The target is an antitoxin of the HicB family, from a type II toxin-antitoxin system in Caulobacteraceae. Its site for this nanobody combines β-strands, neighbouring helices and loops rich in aspartate.

Target sequence: MTHYIALIHKDNESDYGVSFPDFPGCISAGPTLEEARRMGAEALALHIEGMVEDGDAIPEPSGLDAVMHDPDNRDGVAILIPAEVKAKSVRVNVTLPQDALQAIDRYAEAHGLTRSGFLVTAARRMMEHEAA

Starting nanobody: QVQLQESGGGLVQAGGSLRLSCAASGRTDSIISMGWFRQAPGKEREFVAAVLISSGRTYYADSVKGRFTISRDNAKNTVFLQMNSLKPEDTAVYYCAGEVRERSGDRSKYSRYWGKGTQVTVSS

Predicted complex (target, then binder):
């Protein structure tokens, strides 16, 4: 069970807003703090599910000091929201022949995949095919 | 239940400006937020900007802060992305995204909807 920092914002008469510094664009809101936390947790789960589906690396949780050093985050209240991350992604560097890389990228783009997503899918299929 | 339609993309020279629009239709009363993501060929889709519909609070990726401005209309059915000081690195397909709280009986479900995308090309 991994925990990520969420920032809670409350402007004047508005709902409670929720954002995740480790997951840009993962935002939500609720009319109460509890509802915002719950909806935020659901938004995070959906966001992570989409990243895994795309083959994207899941970022490691940032520490509170790092998050709060950003002045854009200072008007938020930090809470921890648990997330179930079943697949740990690791960032690696690889060297590929230029023509092979171009073919991989063309295929991935045509099928709505990232480069990483294609590579993982292709590798899994090849390994599973040997078992058949 | 929600459809999103982008417009305003095109070709522009570096340093120029474009304004994207995203119109929401269907069951729009449950939209929590609207925003923009972009994807260049061979790259991961990346967040650009978003706005919480109820509060108007905006969020921006670091790469666009100070250059892009997201706004919404009073009906909260349309959001705009004003893109200034455009760079070749901004070239991408721009997707509108909407976050919706859908109710089914006495429970609610969080869903994300995507538009079809609009091409923005910034030439030198």
């Amino acid at each position: 069970m991994t925990h990520y920092i969420a920032l809670i914002h409350k402007d004047n008469e508005s709902d409670y807003g929720v954002s995740f510094p480790d997951f840009p664009g993962c935002i939500s809101a609720g009319p109460t703090l509890e509802e915002a936390r719950r909806m935020g947790a659901e938004a995070l789960a959906l966001h992570i599910e989409g990243m895994v589906e795309d083959g994207d690396a899941i970022p490691e949780p940032s520490g509170l000091d790092a998050v709060m050093h950003d002045p854009d985050n200072r008007d938020g209240v930090a809470i921890l929201i648990p997330a179930e991350v079943k697949a740990k992604s690791v960032r690696v560097n690889v060297t590929l022949p230029q023509d092979a890389l171009q073919a991989i990228d063309r295929y991935a783009e045509a099928h709505g995949l990232t480069r990483s997503g294609f590579l993982v899918t292709a590798a899994r299929r090849m390994m599973e095919h040997e078992a058949a | 239940q929600v459809q999103l339609q982008e417009s305003g993309g095109g070709l522009v020279q570096a340093g120029g400006s474009l304004r994207l629009s995203c119109a929401a239709s269907g069951r729009t009363d449950s939209i929590i937020s609207m925003g923009w993501f972009r994807q260049a060929p061979g790259k991961e889709r990346e967040f650009v900007a978003a706005v919480l519909i109820s509060s108007g609070r905006t969020y921006y990726a670091d790469s666009v802060k100070g250059r892009f401005t997201i706004s919404r209309d009073n009906a909260k059915n349309t959001v705009f992305l004003q893109m200034n000081s455009l760079k070749p690195e901004d070239t991408a397909v721009y997707y509108c995204a909407g976050e919706v709280r859908e109710r089914s009986g006495d429970r609610s479900k969080y869903s994300r909807y995507w538009g079809k995308g609009t091409q923005v090309t910034v030439s030198s």

Both chains are numbered sequentially, without an antibody numbering scheme. All structures are computed, and each change in binding is a model's assessment of the interface rather than a measurement. Every round alters the incumbent, the best design so far, and substitutions always refer to the nanobody.

Q: What does A50P/R57Y/R112K, spanning CDR2 and CDR3, do to the starting design?

A: The variant is predicted to bind far more weakly, and the model cannot place it reliably. R57 had a hydrogen bond to target H9 and a salt bridge to D75, R112 bonded to the backbone of target G25, and A50 grazed I27. Tyrosine removes a charge, lysine shortens a reach and proline constrains the backbone, but their effects cannot be separated.

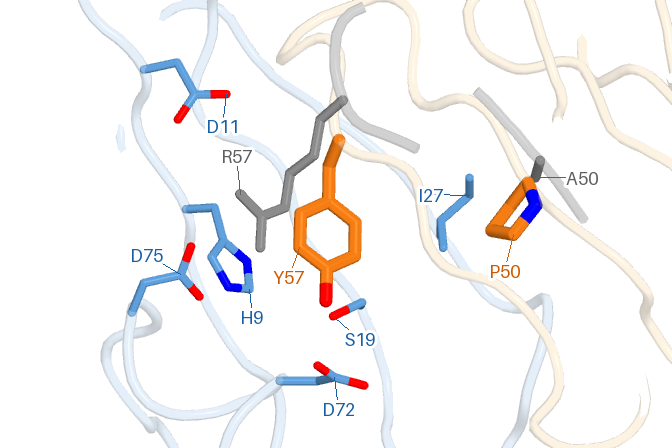
R57Y and A50P overlaid on the earlier pose near target H9, I27 and D75, with old side chains gray, new ones orange and target residues blue. Dashes in these pictures mark polar contacts in a single prediction; a bond that most other predictions lack is treated as absent in the text.

Q: How does I32M/Y110K/R112G, in CDR1 and CDR3, fare?

A: It is a much poorer predicted binder, with no dependable pose. I32 lay against target S28 and A29, and Y110 against the helix bearing M39, E42, A43 and L46. A charge may suit that largely nonpolar patch badly, though the other substitutions could also be responsible.

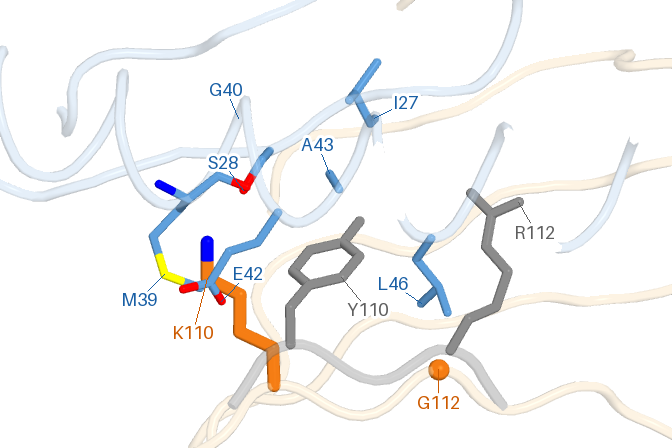
Y110K and R112G overlaid on the earlier pose, with target M39, E42, A43 and L46.

Q: What follows from I32V/L52V/S55I, in CDR1 and CDR2?

A: Predicted binding is much weaker, and the placement is uncertain. The valines shorten side chains that rested on target I27, S28 and A29, while isoleucine adds bulk where S55 skimmed target S14. Either lost packing or crowding is plausible.

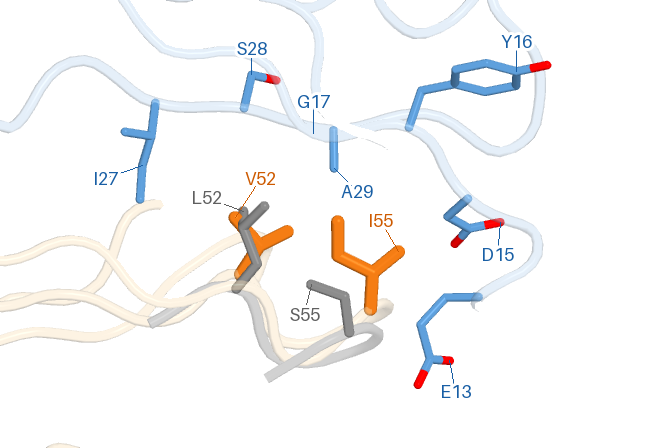
L52V and S55I near target D15, I27, S28 and A29.

Q: What about S111Y in CDR3?

A: This too is predicted to bind far more weakly, without a settled pose. S111 only brushed target L46, so lost contacts explain little. The ring may not fit, or may reshape the loop.

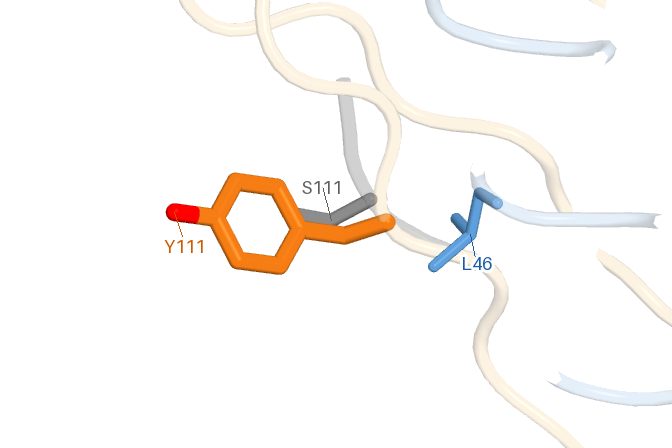
S111Y overlaid on the earlier pose beside target L46.

Q: How does the design respond to L52Y in CDR2?

A: It becomes a far poorer predicted binder that the model cannot dock with confidence. L52 packed against target I27, a natural aliphatic pairing, and a longer, rigid tyrosine probably fits that spot badly.

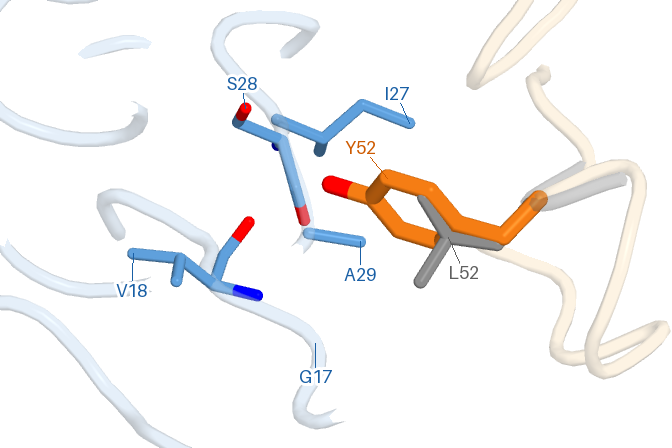
L52Y overlaid on the earlier pose near target I27, S28 and A29.

Q: What is the effect of A50Q, also in CDR2?

A: The nanobody is predicted to bind much more weakly, and no reliable complex emerges. A50 made only glancing contact with target I27. There may be little room here for a larger, polar side chain.

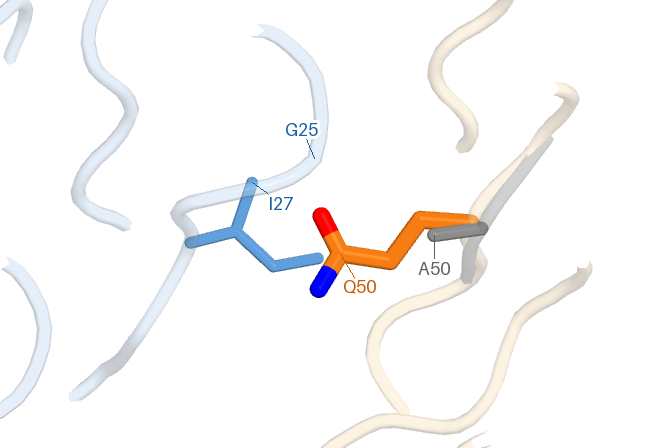
A50Q overlaid on the earlier pose beside target G25 and I27.

Q: What happens with Y110L in CDR3?

A: The variant is predicted to bind more tightly and becomes the incumbent. Tyrosine packed against target M39, E42, A43 and L46, whereas leucine keeps to E42 and A43 and gains a backbone hydrogen bond with E42. Elsewhere, nanobody I32 loses its packing on target A29. The smaller side chain may let the loop sit better against the helix.

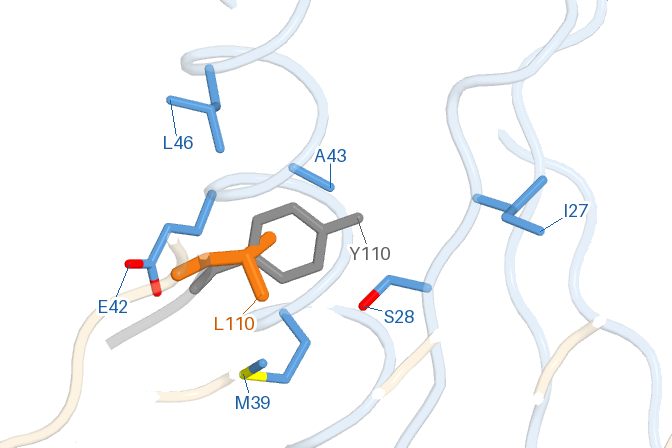
Y110L with target M39, E42, A43 and L46.

Q: With L110 in place, what does R57I do in CDR2?

A: It gives a much poorer predicted binder. Isoleucine still packs against target H9 but cannot make the salt bridge to D75. Nanobody E44 also leaves target D56, and L110 loses its hydrogen bond to target E42. Nonpolar contact alone apparently cannot replace arginine here.

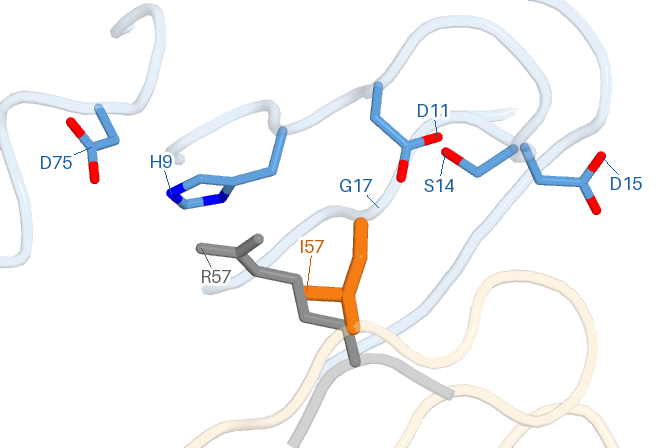
R57I near target H9, D11 and D75.

Q: How does Y59S, further along CDR2, compare with the incumbent?

A: It is predicted to bind far more weakly, and its pose is unresolved. The tyrosine covered target S19 and I27. Serine retains a hydroxyl but lacks the ring, which suggests that this broad packing surface matters.

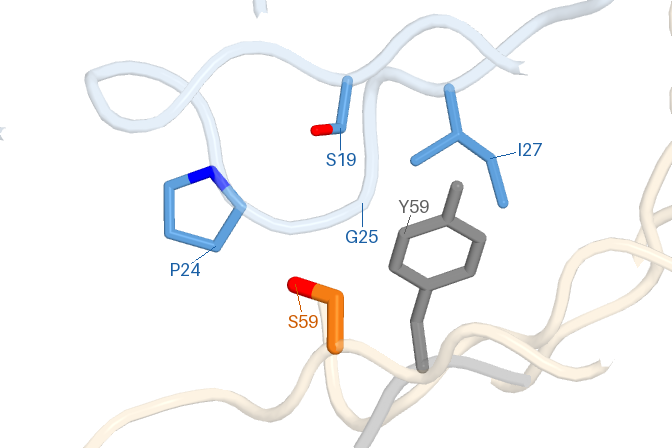
Y59S with target S19, G25 and I27.

Q: What comes of the charge reversal K109D in CDR3?

A: Predicted binding is essentially unchanged, so the incumbent keeps K109. Lysine hardly reached target E42. Aspartate forms a salt bridge with target R38 and a backbone hydrogen bond with E42, but also brings its negative charge close to that glutamate. Attraction and repulsion may cancel.

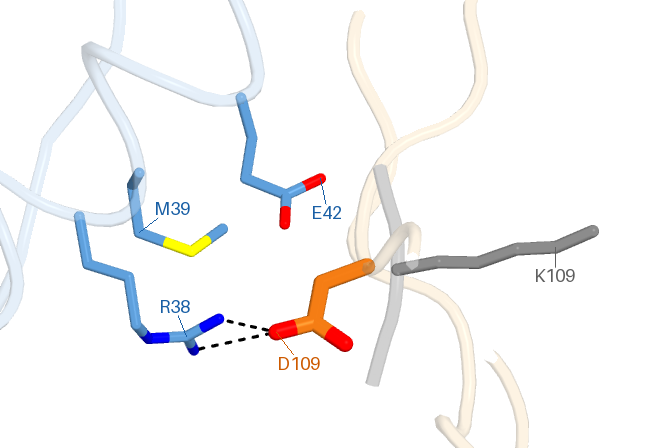
K109D beside target R38, M39 and E42.

Q: What does L52Y/Y59I/L110K do across CDR2 and CDR3?

A: The result is a far poorer predicted binder with no trustworthy placement. In the incumbent, L52 packs on target I27, S28 and A29, Y59 on S19 and I27, and L110 on E42 and A43. L52Y was already damaging alone, so little can be concluded about the other two.

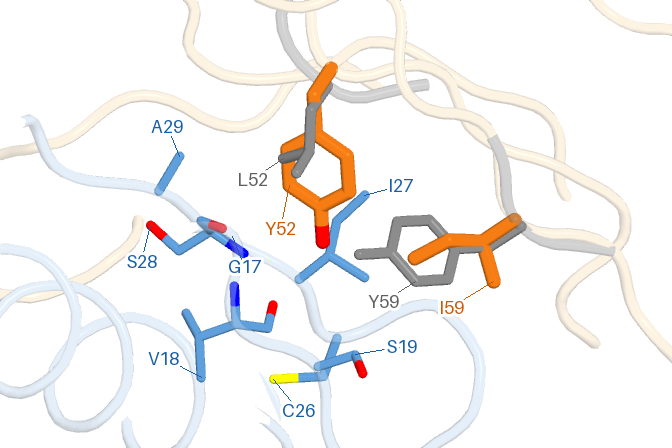
L52Y and Y59I overlaid on the earlier pose near target S19, I27 and S28.

Q: How does L110W fare in CDR3?

A: It is predicted to bind much more weakly. Tryptophan packs against target S28, A43 and L46 but gives up both the packing and the backbone bond with E42, and nanobody E44 loses contact with target D56. Since leucine also outdid tyrosine, the position seems to prefer a moderate aliphatic side chain to a ring.

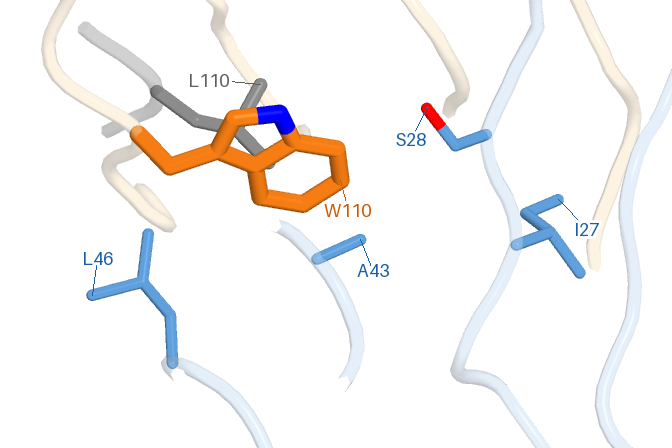
L110W near target S28, A43 and L46, with the old binder overlaid on the new pose.

Q: What is the outcome of L52Y/R57H/Y59P, all in CDR2?

A: Predicted binding is far weaker, and the model finds no convincing arrangement. The replaced residues packed around target I27 and reached H9 and D75. Histidine is short and mostly uncharged, and proline may distort the strand, but L52Y could account for the result by itself.

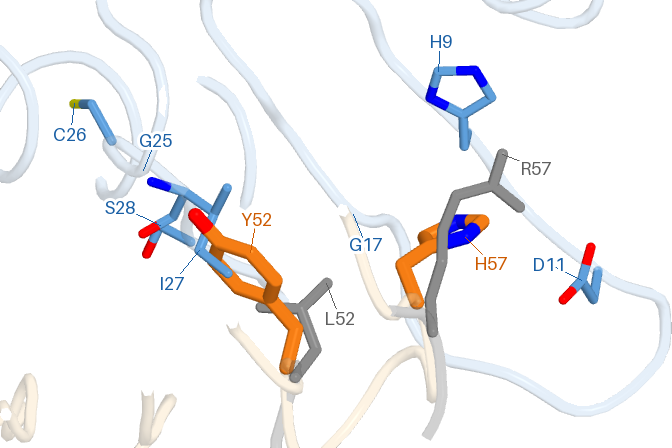
L52Y and R57H overlaid on the earlier pose near target H9, D11 and I27.

Q: What does R57S do on its own?

A: It makes a poorer predicted binder, though the loss is smaller than with isoleucine. Serine keeps no stable contact with the target, giving up H9 and D75, and nanobody E44 again parts from target D56. Both single substitutions point to the value of the salt bridge, but the contacts do not explain why serine costs less.

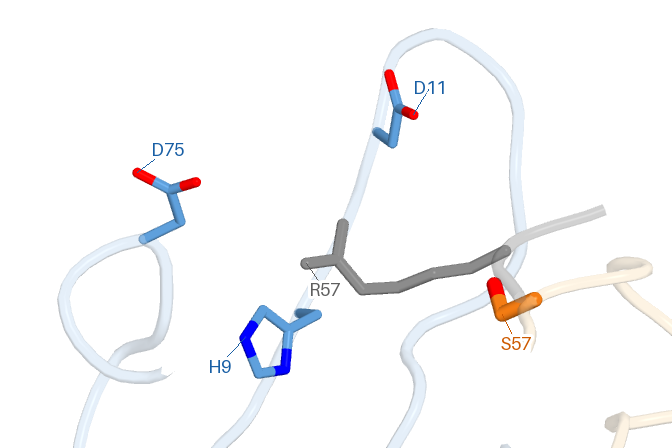
R57S with target H9, D11 and D75.

Q: How does S33T/S54R/E99L, with a substitution in each CDR, turn out?

A: It is predicted to bind more tightly, and all three substitutions pass into the new incumbent. T33 keeps serine's packing on target I27 and adds a hydrogen bond to its backbone. R54 trades a hydrogen bond with target D15 for packing and a salt bridge. E99 only skirted target I27, A43 and L46, whereas L99 packs on S28 and removes a charge from mostly nonpolar surroundings.

Nanobody I32 regains target A29 and F47 gains I27, while L52 loses S28. Each substitution is chemically plausible, but none was tested alone.

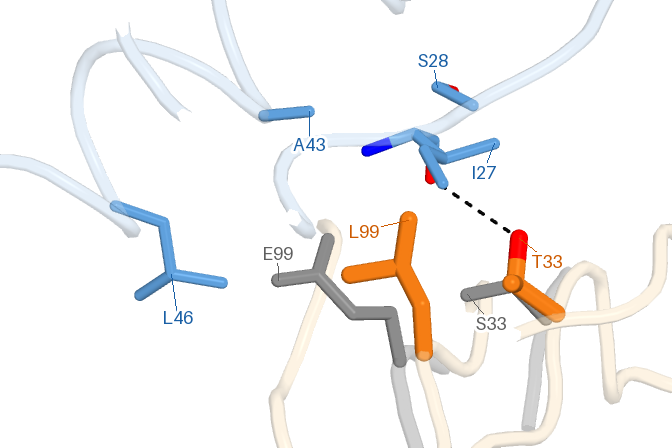
E99L and S33T near target I27, S28, A43 and L46.

Q: What does R112P do in CDR3?

A: The variant is predicted to bind more weakly and is not kept. By now R112 only grazes target G25, L46 and H47, and proline grazes just L46. Nanobody R57 even gains a salt bridge to target D11, so contacts do not explain the loss. Proline may restrict the loop's backbone unfavorably.

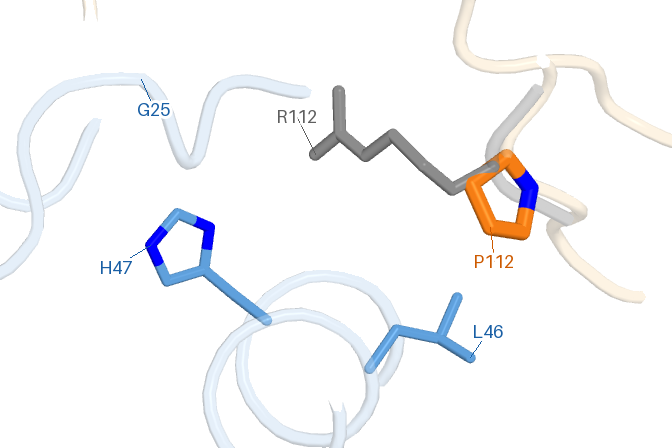
R112P beside target G25, L46 and H47.

The best design overall carries S33T/S54R/E99L/Y110L. It is a far better predicted binder than the starting nanobody, and its interface is modelled with confidence.

Final nanobody: QVQLQESGGGLVQAGGSLRLSCAASGRTDSIITMGWFRQAPGKEREFVAAVLIRSGRTYYADSVKGRFTISRDNAKNTVFLQMNSLKPEDTAVYYCAGLVRERSGDRSKLSRYWGKGTQVTVSS

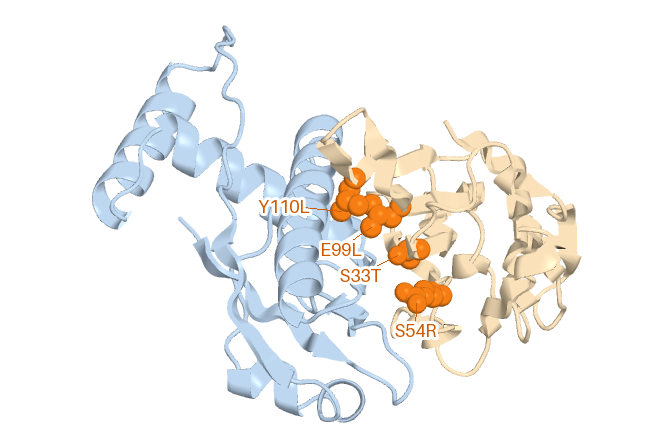
The whole final complex, with the target pale blue, the nanobody pale orange and the side chains that differ from the start as orange spheres.

The predictions favor close packing over the target strand running through I27, S28 and A29. Nanobody I32, T33, F47, L52, Y59 and L99 cover it, with the clearest evidence for leucine at 52 and an aromatic ring at 59. Framework F37 and F47 extend this cover to target G25. Against the helix bearing target M39, E42 and A43, the predictions favor leucine at 110, whose backbone bonds with E42.

Around this core, the target's aspartates pair with positive nanobody side chains: R57 with D75, R54 with D15 and K65 with D72. Only at 57 was that preference tested separately, and 109 accepts either charge. The predictions argue against bulkier residues at 50, 52 and 111, aromatic rings at 110, proline at 112, and giving up either R57 or the ring of Y59.